An antibody Fv against a bacterial MmcQ/YjbR family DNA-binding protein

The starting design was an antibody Fv that sat across strands and loops of its target, a bacterial MmcQ/YjbR family DNA-binding protein. All structures and outcomes here were computed, and none was tested experimentally.

Target: MTLLQDVLDHARRLPGVREDFPFDFETLTLKVGGKIFLLTSLRADPVRLNLKCDPERALELRARYPDHVLPGYHMNKRHWNTLVLDGTLPRALVEELIDHSYARVLAGLPRRVRAALARGVEEGEAE

Starting design: VH: EVQLVQSGAEVKKPGSSVKVSCKASGGSFSIYAISWVRQAPGQGLEWMGGINPAFDFINYAQKFQGRVTITADESTSTAYMELSSLRSEDTAVYYCAREDRFFDPELASWGQGTLVTVSS VL: NFMLTQPHSVSESPGKTVTISCTRSSGSSRDNYFYWYQQRPGSAPTTVIYRNNERPSGVPDRFSGSIDSSSNSASLTISGLKTEDEADYYCQSSDPVLNPVVFGGGTKLTVL

The two are predicted to dock like this:
């Protein structure tokens, strides 16, 4: 059992999360409201995880963890980080950054899409 | 299979700009990176930059920073490269190329190329 | 920033084996894949090797790729050389932080 599986289980429990393999069998994406908030390569060693981040926080994280929080690979480097999951980053930090990415993507969705997600989440929680 | 079809050859004067289009067909457009690569006569391949609309990803090679603008129109599945302040050294064939995988920078599909000639 | 250095030209006789090198100036070849493209005059490049040593469908098995971490380099090897292999060959690698696509200067292969 790996850090990746644990943090993906955390991410999958977030409201309205859908998973997809839009590129190939080795690239997992998680979406909310049709927008990707998490990407990972299942083949990489160490595993790499792309997450959206507030720009000022992204710079702080890269300065604090220069070998493990990198500018986002193939993504807008102001708004995305690549995390290197070799066991050095604490799991709680990775889960917090997943929550942050989810929140950043959710905040950027159209109001109507956010409202539809809120209705779906409330219905599921009422069970 | 992806096909990339580029706009036709252009003849431009020094100091002007050129905008080359690249229309993609056969698959999703916005989630794949499109790169622009040029090749001057008798010279090697030179990466100019790339775009992935799904991630607001635009990256320019340092050499072209400030002169190149890469954009995309998702509704027409078309990428554009505009090069400004043209000089004779910008005479080249300009290619668009697409990656098929997110974590893999292979340029798997190439357009046919667009010759841009800069002459007075 | 990094550079990829290739020999300007190589030549060899039909039936022989040729090796084209590609040396990366910085960063690790273990951490970044190498790609090889063949380009004939008047045509767009086509991939002959991806991810260091894999061949796309339709590329003959006489084309092979390898890496050497100690010299931070990759090699394209063409065995059983044929006249149709005469072309320009480009290596490519990446820098995940700065430039996702970097080409070598290209190697002109002449088959004598």
């Amino acid at each position: 059992m790996t850090l990746l599986q644990d943090v993906l289980d955390h991410a999958r429990r977030l409201p309205g999360v859908r998973e997809d393999f839009p590129f190939d069998f080795e690239t997992l994406t998680l979406k909310v409201g049709g927008k990707i908030f998490l990407l990972t390569s299942l083949r990489a060693d160490p595993v790499r995880l792309n997450l959206k981040c507030d720009p000022e926080r992204a710079l702080e994280l890269r300065a604090r963890y220069p070998d493990h929080v990198l500018p986002g690979y193939h993504m807008n480097k102001r708004h995305w980080n690549t995390l290197v999951l070799d066991g050095t980053l604490p799991r709680a930090l990775v889960e917090e950054l997943i929550d942050h990415s989810y929140a950043r993507v959710l905040a950027g969705l159209p109001r109507r899409v956010r409202a539809a997600l809120a209705r779906g989440v409330e219905e599921g929680e009422a069970e | 299979e992806v096909q990339l079809v580029q706009s036709g050859a252009e003849v431009k004067k020094p100091g002007s700009s050129v905008k080359v289009s690249c229309k993609a067909s056969g698959g999703s457009f916005s989630i794949y990176a499109i790169s622009w690569v040029r090749q001057a006569p008798g010279q090697g391949l030179e990466w100019m930059g790339g775009i992935n609309p799904a991630f607001d990803f635009i990256n320019y090679a340092q050499k072209f920073q400030g002169r190149v603008t890469i954009t995309a129109d998702e509704s027409t599945s078309t990428a554009y490269m505009e090069l400004s302040s043209l000089r004779s050294e910008d005479t080249a064939v300009y290619y668009c190329a697409r990656e098929d995988r997110f974590f893999d920078p292979e340029l798997a599909s190439w357009g046919q190329g667009t010759l841009v000639t800069v002459s007075s | 920033n990094f550079m990829l250095t290739q020999p300007h030209s190589v030549s060899e006789s039909p039936g022989k084996t040729v090796t084209i090198s590609c040396t990366r100036s910085s960063g690790s070849s273990r951490d970044n894949y190498f790609y090889w493209y063949q380009q004939r005059p008047g045509s767009a490049p086509t991939t002959v090797i991806y991810r260091n040593n894999e061949r796309p469908s339709g590329v003959p098995d006489r084309f092979s790729g390898s890496i050497d971490s100690s010299s931070n380099s990759a090699s394209l090897t063409i065995s059983g050389l044929k006249t149709e292999d005469e072309a320009d060959y480009y290596c490519q690698s990446s820098d995940p932080v700065l430039n996702p696509v970097v080409f070598g200067g290209g190697t002109k292969l002449t088959v004598l």

Numbering runs sequentially along each chain, not by an antibody scheme. Binder residues are marked VH or VL; unmarked residues are the target's.

In CDR-H3, VH Phe102 and VH Phe103 lay against Leu39 and its surroundings, while VH Glu99 hydrogen-bonded to His74. CDR-H2 covered Met75 and CDR-H1 rested on Phe23. VH Arg101 and VL Arg51 both formed salt bridges with Glu26. Each step altered the best design so far, called the template.

Step 1. Leucine went in place of VH Phe55, threonine in place of VH Phe102 and asparagine in place of VL Val97. Both rings had contacts including Leu39 and Met75; the valine grazed Pro71 and Lys77. The variant ranked far worse and could not be placed reliably. Lost aromatic packing was a plausible cause, though no single replacement could be blamed.

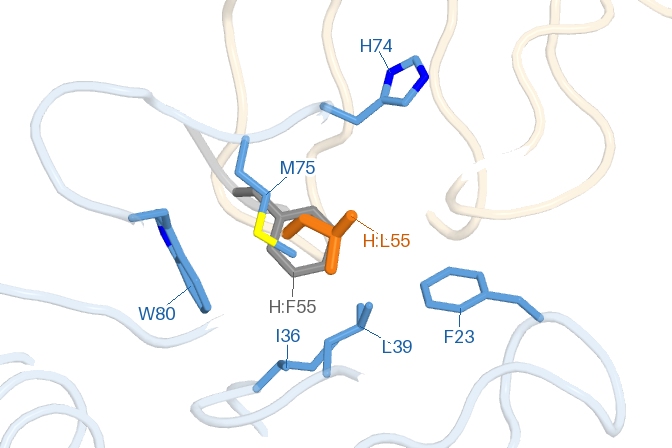
Leucine (orange) in place of VH Phe55 (gray), with target residues including Ile36, Leu39 and Met75 in blue. These views use one predicted model apiece and draw its polar contacts as dashes; a bond that most other predictions lack is treated as absent in the text.

Step 2. Asparagine was tried in place of VH Ile31, which leaned on Phe23. Predicted affinity was higher, and this became the template. The asparagine kept that contact and hydrogen-bonded to the Pro22 backbone, while VH Tyr32 and VH Phe102 gained hydrogen bonds to Phe23 and Asp24, respectively. An amide probably suited this loop's available backbone better than a hydrocarbon did.

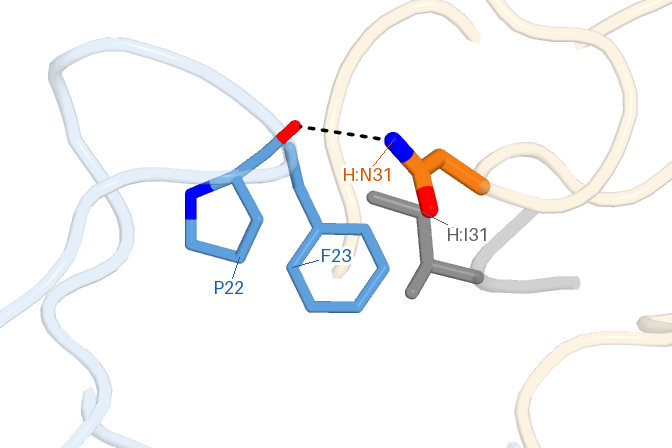
Asparagine in place of VH Ile31, beside Pro22 and Phe23.

Step 3. This step put threonine in place of VH Phe57, glutamine in place of VH Phe103 and asparagine in place of VL Arg51. The old residues met His74 and Met75, the strands around Leu39, and Glu26 and Arg43, respectively. The result was a far poorer predicted binder with no dependable pose. Removing packing and a salt bridge together may have been too costly.

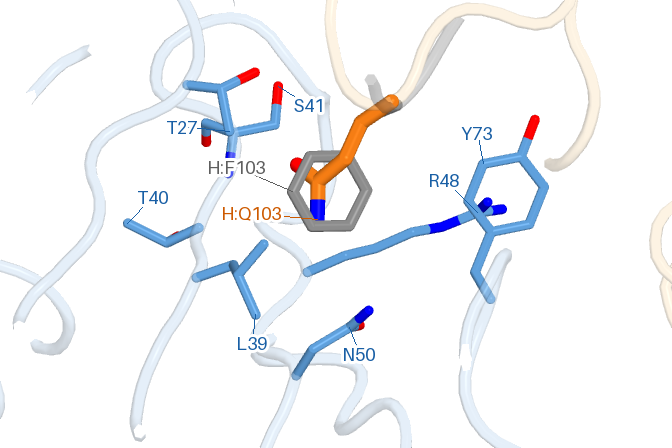
Glutamine in place of VH Phe103, overlaid on the template's pose near Thr27, Leu39 and Asn50.

Step 4. Tryptophan stood in place of VH Phe102, which nestled among Phe23, Thr27, Leu39, His74 and Met75. The design ranked far worse, and its position was uncertain. The larger ring system probably did not fit this space.

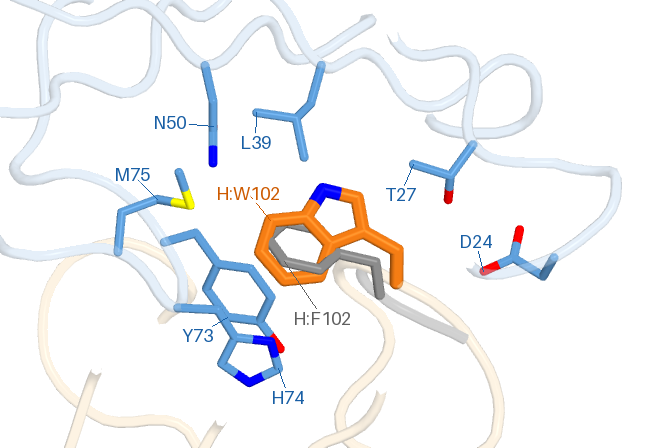
Tryptophan in place of VH Phe102, overlaid on the template's pose near Leu39, His74 and Met75.

Step 5. Glutamate went in place of VH Phe103, whose ring touched Thr27, Leu39, Thr40, Ser41, Asn50 and Tyr73. Predicted affinity was far lower, and no reliable complex emerged. Burying a carboxylate against this uncharged patch would likely strip away its water with little compensation.

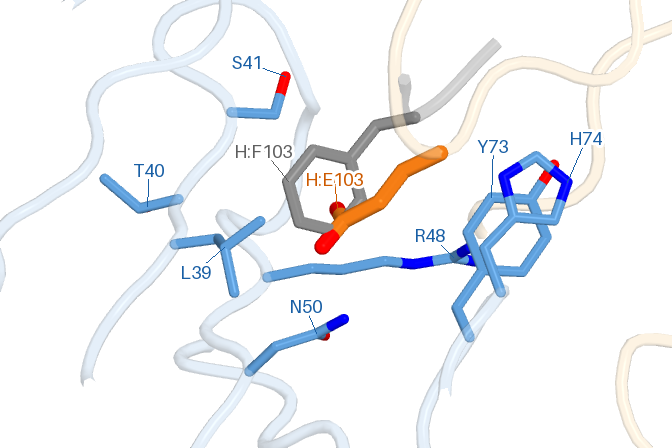
Glutamate in place of VH Phe103, overlaid on the template's pose near Leu39, Ser41 and Asn50.

Step 6. Glutamate was put in place of VL Arg51, which paired with Glu26 but also lay against the positive Arg43. The variant ranked far worse, without a trustworthy pose. Turning attraction to Glu26 into repulsion presumably outweighed any benefit near Arg43.

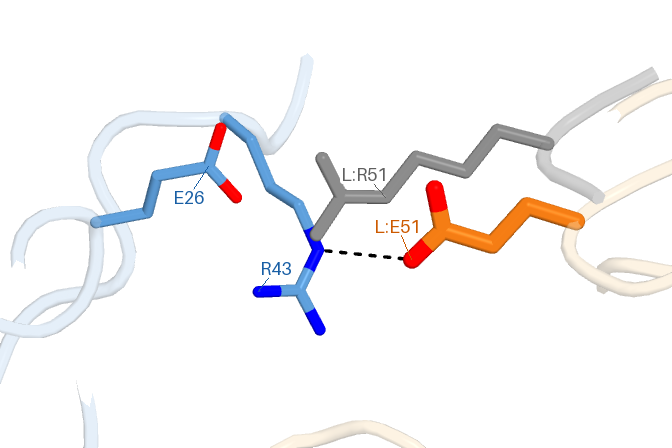
Glutamate in place of VL Arg51, with Glu26 and Arg43.

Step 7. Methionine went in place of VH Asn52, which only brushed His74. This was a far better predicted binder and became the template. Methionine packed against both Phe23 and His74, suggesting that its longer, flexible, nonpolar side chain filled a gap. Elsewhere, VH Phe103 gained a backbone hydrogen bond to Arg48, and VH Phe55 lost touch with Ile36.

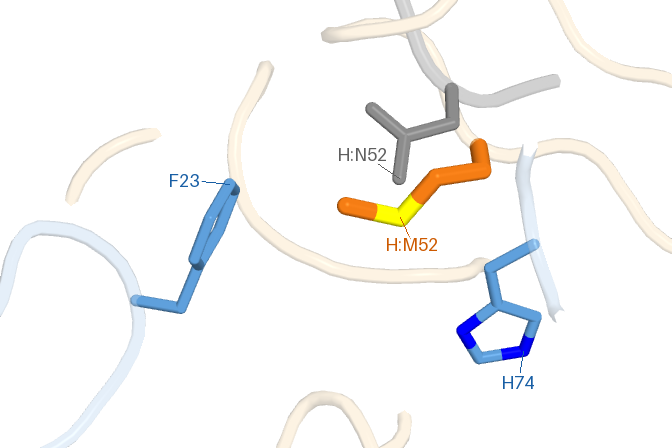
Methionine in place of VH Asn52, with Phe23 and His74.

Step 8. Tyrosine went in place of VH Arg101, with glycine in place of both VH Pro105 and VH Ala108. The arginine lay against Asp24 and paired with Glu26, the proline skimmed Tyr73, and the alanine had no lasting contact. Predicted affinity was far lower, and the pose was unresolved. The glycines may have loosened CDR-H3, but their effect was not separated from the arginine's loss.

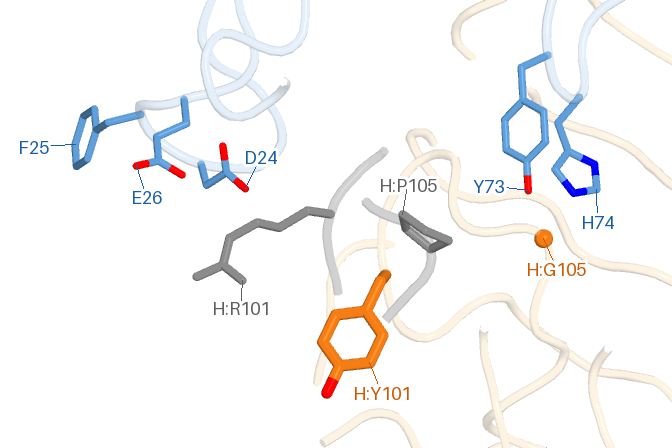
Tyrosine in place of VH Arg101 and glycine in place of VH Pro105, near Asp24, Glu26 and Tyr73.

Step 9. The replacements were leucine in place of VH Phe102, asparagine in place of VL Asp31 and isoleucine in place of VL Tyr33. The phenylalanine occupied its niche by Leu39, the aspartate grazed Arg48, and the tyrosine hydrogen-bonded to the backbone of Arg43 and Asp45. The combination ranked far worse. Leucine kept Phe23 and the backbone hydrogen bonds but no longer reached Thr27, Leu39 or Met75. Asparagine still grazed Arg48, and isoleucine made no stable contact. Losing either ring could have mattered.

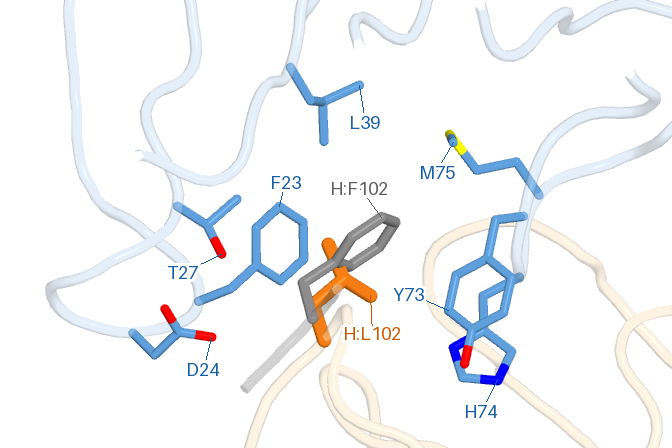
Leucine in place of VH Phe102, with Phe23, Thr27, Leu39 and Met75.

Step 10. Proline was tried in place of VH Phe103, which covered the strands around Leu39 and made a backbone hydrogen bond to Arg48. It gave a far poorer predicted binder that could not be positioned with confidence. Proline probably lacked the ring's reach and may also have bent the loop.

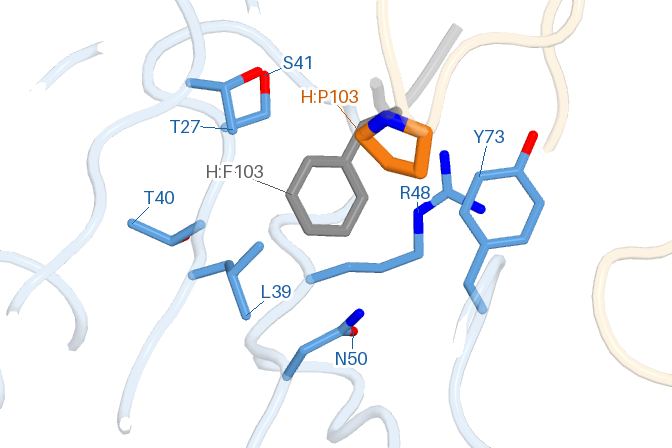
Proline in place of VH Phe103, overlaid on the template's pose near Leu39, Arg48 and Asn50.

Step 11. Histidine went in place of VH Tyr32, by then only lightly touching Phe23. The design ranked better and became the template. Histidine touched Phe23 just as lightly, so the contacts did not explain the gain.

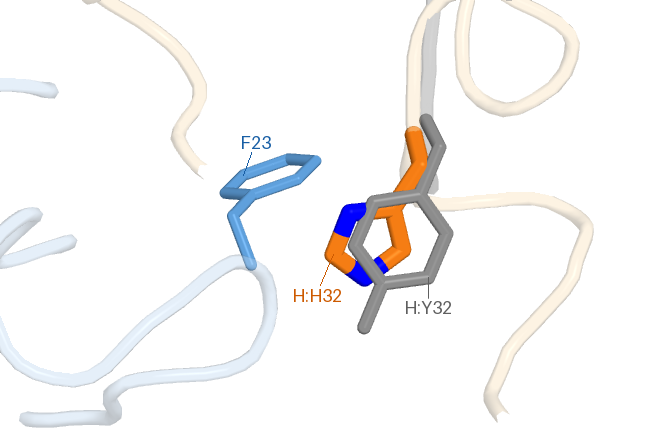
Histidine in place of VH Tyr32, beside Phe23.

Step 12. Glycine went in place of VL Asp31, which had marginal contact with Arg48. Predicted affinity was essentially unchanged, so the template kept its aspartate. Glycine merely skimmed Asp45, Pro46 and Arg48, and the side chain had apparently contributed little in this setting.

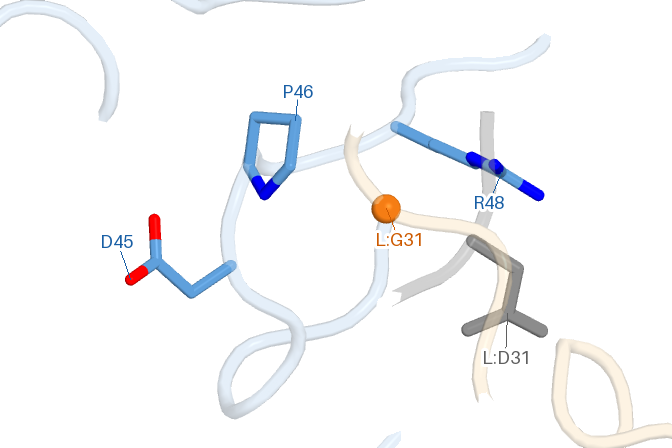
Glycine in place of VL Asp31, near Asp45, Pro46 and Arg48.

Step 13. Tyrosine went in place of both VH Arg101 and VL Pro96, and methionine in place of VL Val97. The arginine lay along Asp24, Phe25 and Glu26, the proline on Tyr73, and the valine on Leu70 and Pro71. This better predicted binder became the template. VH Tyr101 packed against Asp24 and Glu26 without the salt bridge, VL Tyr96 reached Arg48 as well as Tyr73, and VL Met97 kept the valine's partners. VH His32 and VL Asp31 gained hydrogen bonds to Phe23 and Arg48, respectively. Broader VL contact may have helped, though the replacements came together. Tyrosine at VH 101, also present in step 8, was evidently tolerable here.

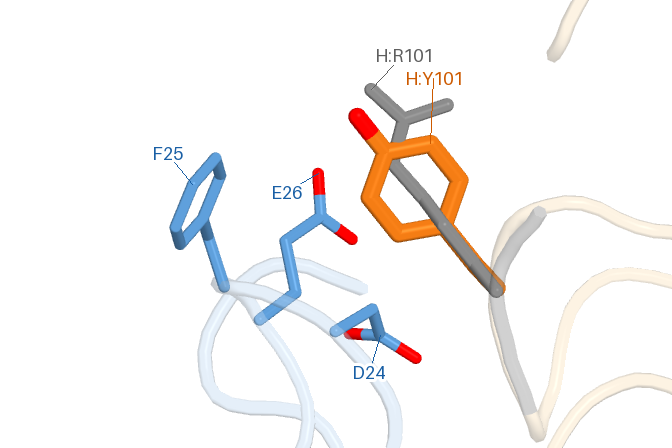
Tyrosine in place of VH Arg101, alongside Asp24, Phe25 and Glu26.

Step 14. Methionine went in place of VH Phe57, leucine in place of VH Phe102 and serine in place of VL Tyr33. The first ring touched His74, Met75 and Lys77, the second the Leu39 niche, and the third Ala44 and Asp45. Predicted affinity was far lower. Methionine kept its predecessor's partners, but leucine lost Thr27, Leu39 and Met75, and serine had no persistent contact. As in step 9, losses at VH 102 and VL 33 were likely causes but could not be separated.

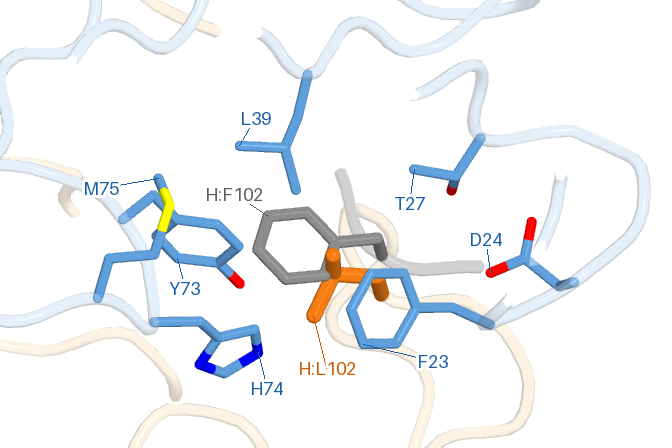
Leucine in place of VH Phe102, with Phe23, Leu39, His74 and Met75.

Step 15. Aspartate was put in place of VL Tyr96, which rested on Arg48 and Tyr73. The variant ranked far worse. Aspartate formed a salt bridge with Arg48 and touched Leu70, but gave up Tyr73, and VL Asn32 lost its hydrogen bond to Arg48. The charge pair apparently could not replace a broad ring and the contacts around it.

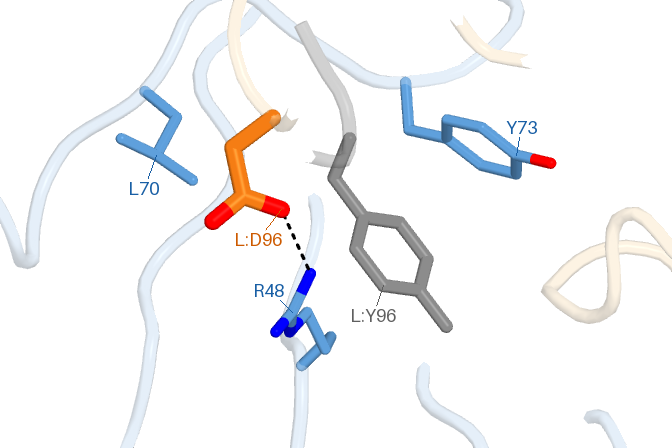
Aspartate in place of VL Tyr96, with Arg48, Leu70 and Tyr73.

Step 16. Leucine went in place of VH Phe103, which spanned Thr27, Leu39, Thr40, Ser41, Arg48 and Asn50. The result was a far poorer predicted binder. Leucine reached only Thr40 and Ser41, and VH Phe55 lost Leu39. Together with the glutamate and proline variants, this suggested that the site needed a wide, flat ring as well as nonpolar character.

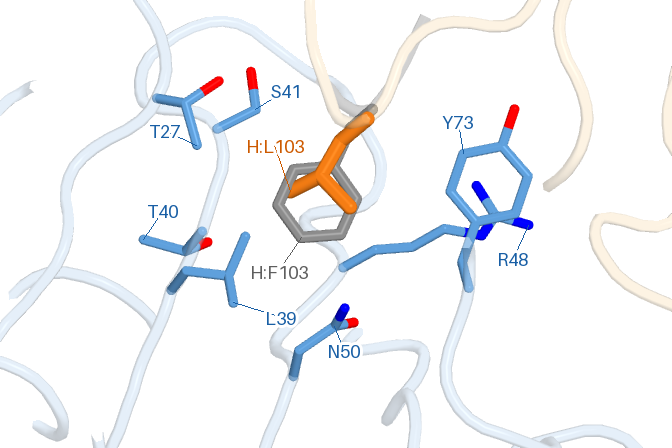
Leucine in place of VH Phe103, with Leu39, Thr40, Ser41 and Asn50.

Step 17. Glutamine went in place of VH Glu99, aspartate in place of VL Tyr33 and valine in place of VL Met97. The old residues contacted His74, Ala44 and Asp45, and Leu70 and Pro71, respectively. The design ranked far worse. Glutamine hydrogen-bonded to Tyr73 and His74, and valine kept methionine's partners, but aspartate made no steady contact. Losing the tyrosine was a plausible cause, though it was never tested alone.

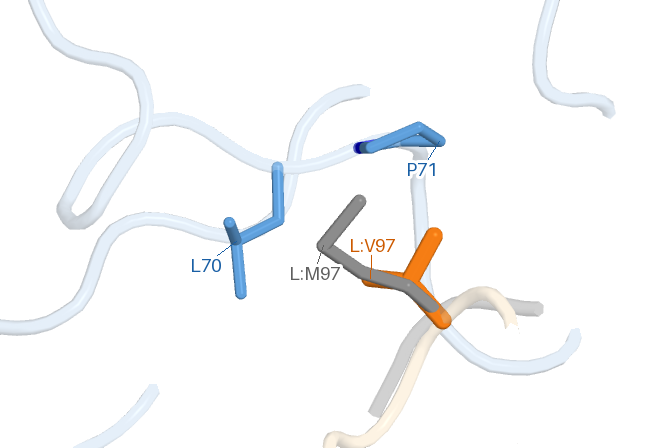
Valine in place of VL Met97, beside Leu70 and Pro71.

The best design overall came from step 13 and ranked far better than the start. It carried VH Asn31, VH His32, VH Met52, VH Tyr101, VL Tyr96 and VL Met97, and its interface was predicted with confidence.

Final design: VH: EVQLVQSGAEVKKPGSSVKVSCKASGGSFSNHAISWVRQAPGQGLEWMGGIMPAFDFINYAQKFQGRVTITADESTSTAYMELSSLRSEDTAVYYCAREDYFFDPELASWGQGTLVTVSS VL: NFMLTQPHSVSESPGKTVTISCTRSSGSSRDNYFYWYQQRPGSAPTTVIYRNNERPSGVPDRFSGSIDSSSNSASLTISGLKTEDEADYYCQSSDYMLNPVVFGGGTKLTVL

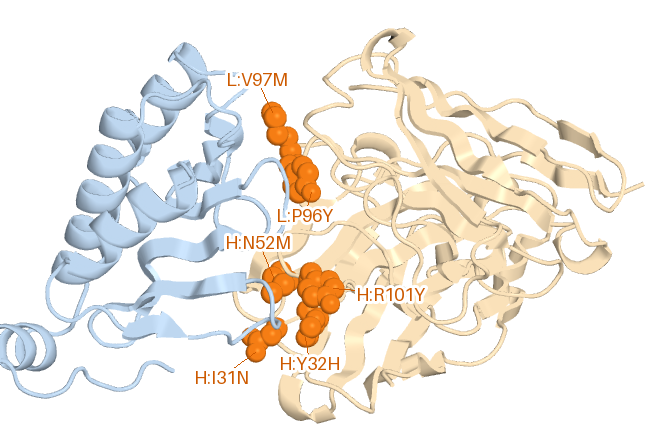
The final complex, with the target pale blue, the binder pale orange and side chains that differ from the start as orange spheres.

The predictions favor an aromatic center, with phenylalanine at VH 102 and VH 103 over the strands around Leu39. Beside it, they favor methionine at VH 52 against Phe23 and His74; VH Phe55 and VH Phe57 cover Met75, although neither was varied alone. At the rim, they favor asparagine at VH 31 for the Pro22 backbone, histidine at VH 32, a positive charge at VL 51 facing Glu26, and tyrosine at VL 96 across Arg48 and Tyr73. Less directly, they support tyrosine at VL 33 and a nonpolar side chain at VL 97. They argue against enlarging VH Phe102, exchanging VH Phe103 for a smaller or charged residue, and placing acids at VL 51 or VL 96, even with a target arginine nearby. Shrinking VH Phe102 and adding glycines to CDR-H3 also look risky, on the evidence of combined replacements.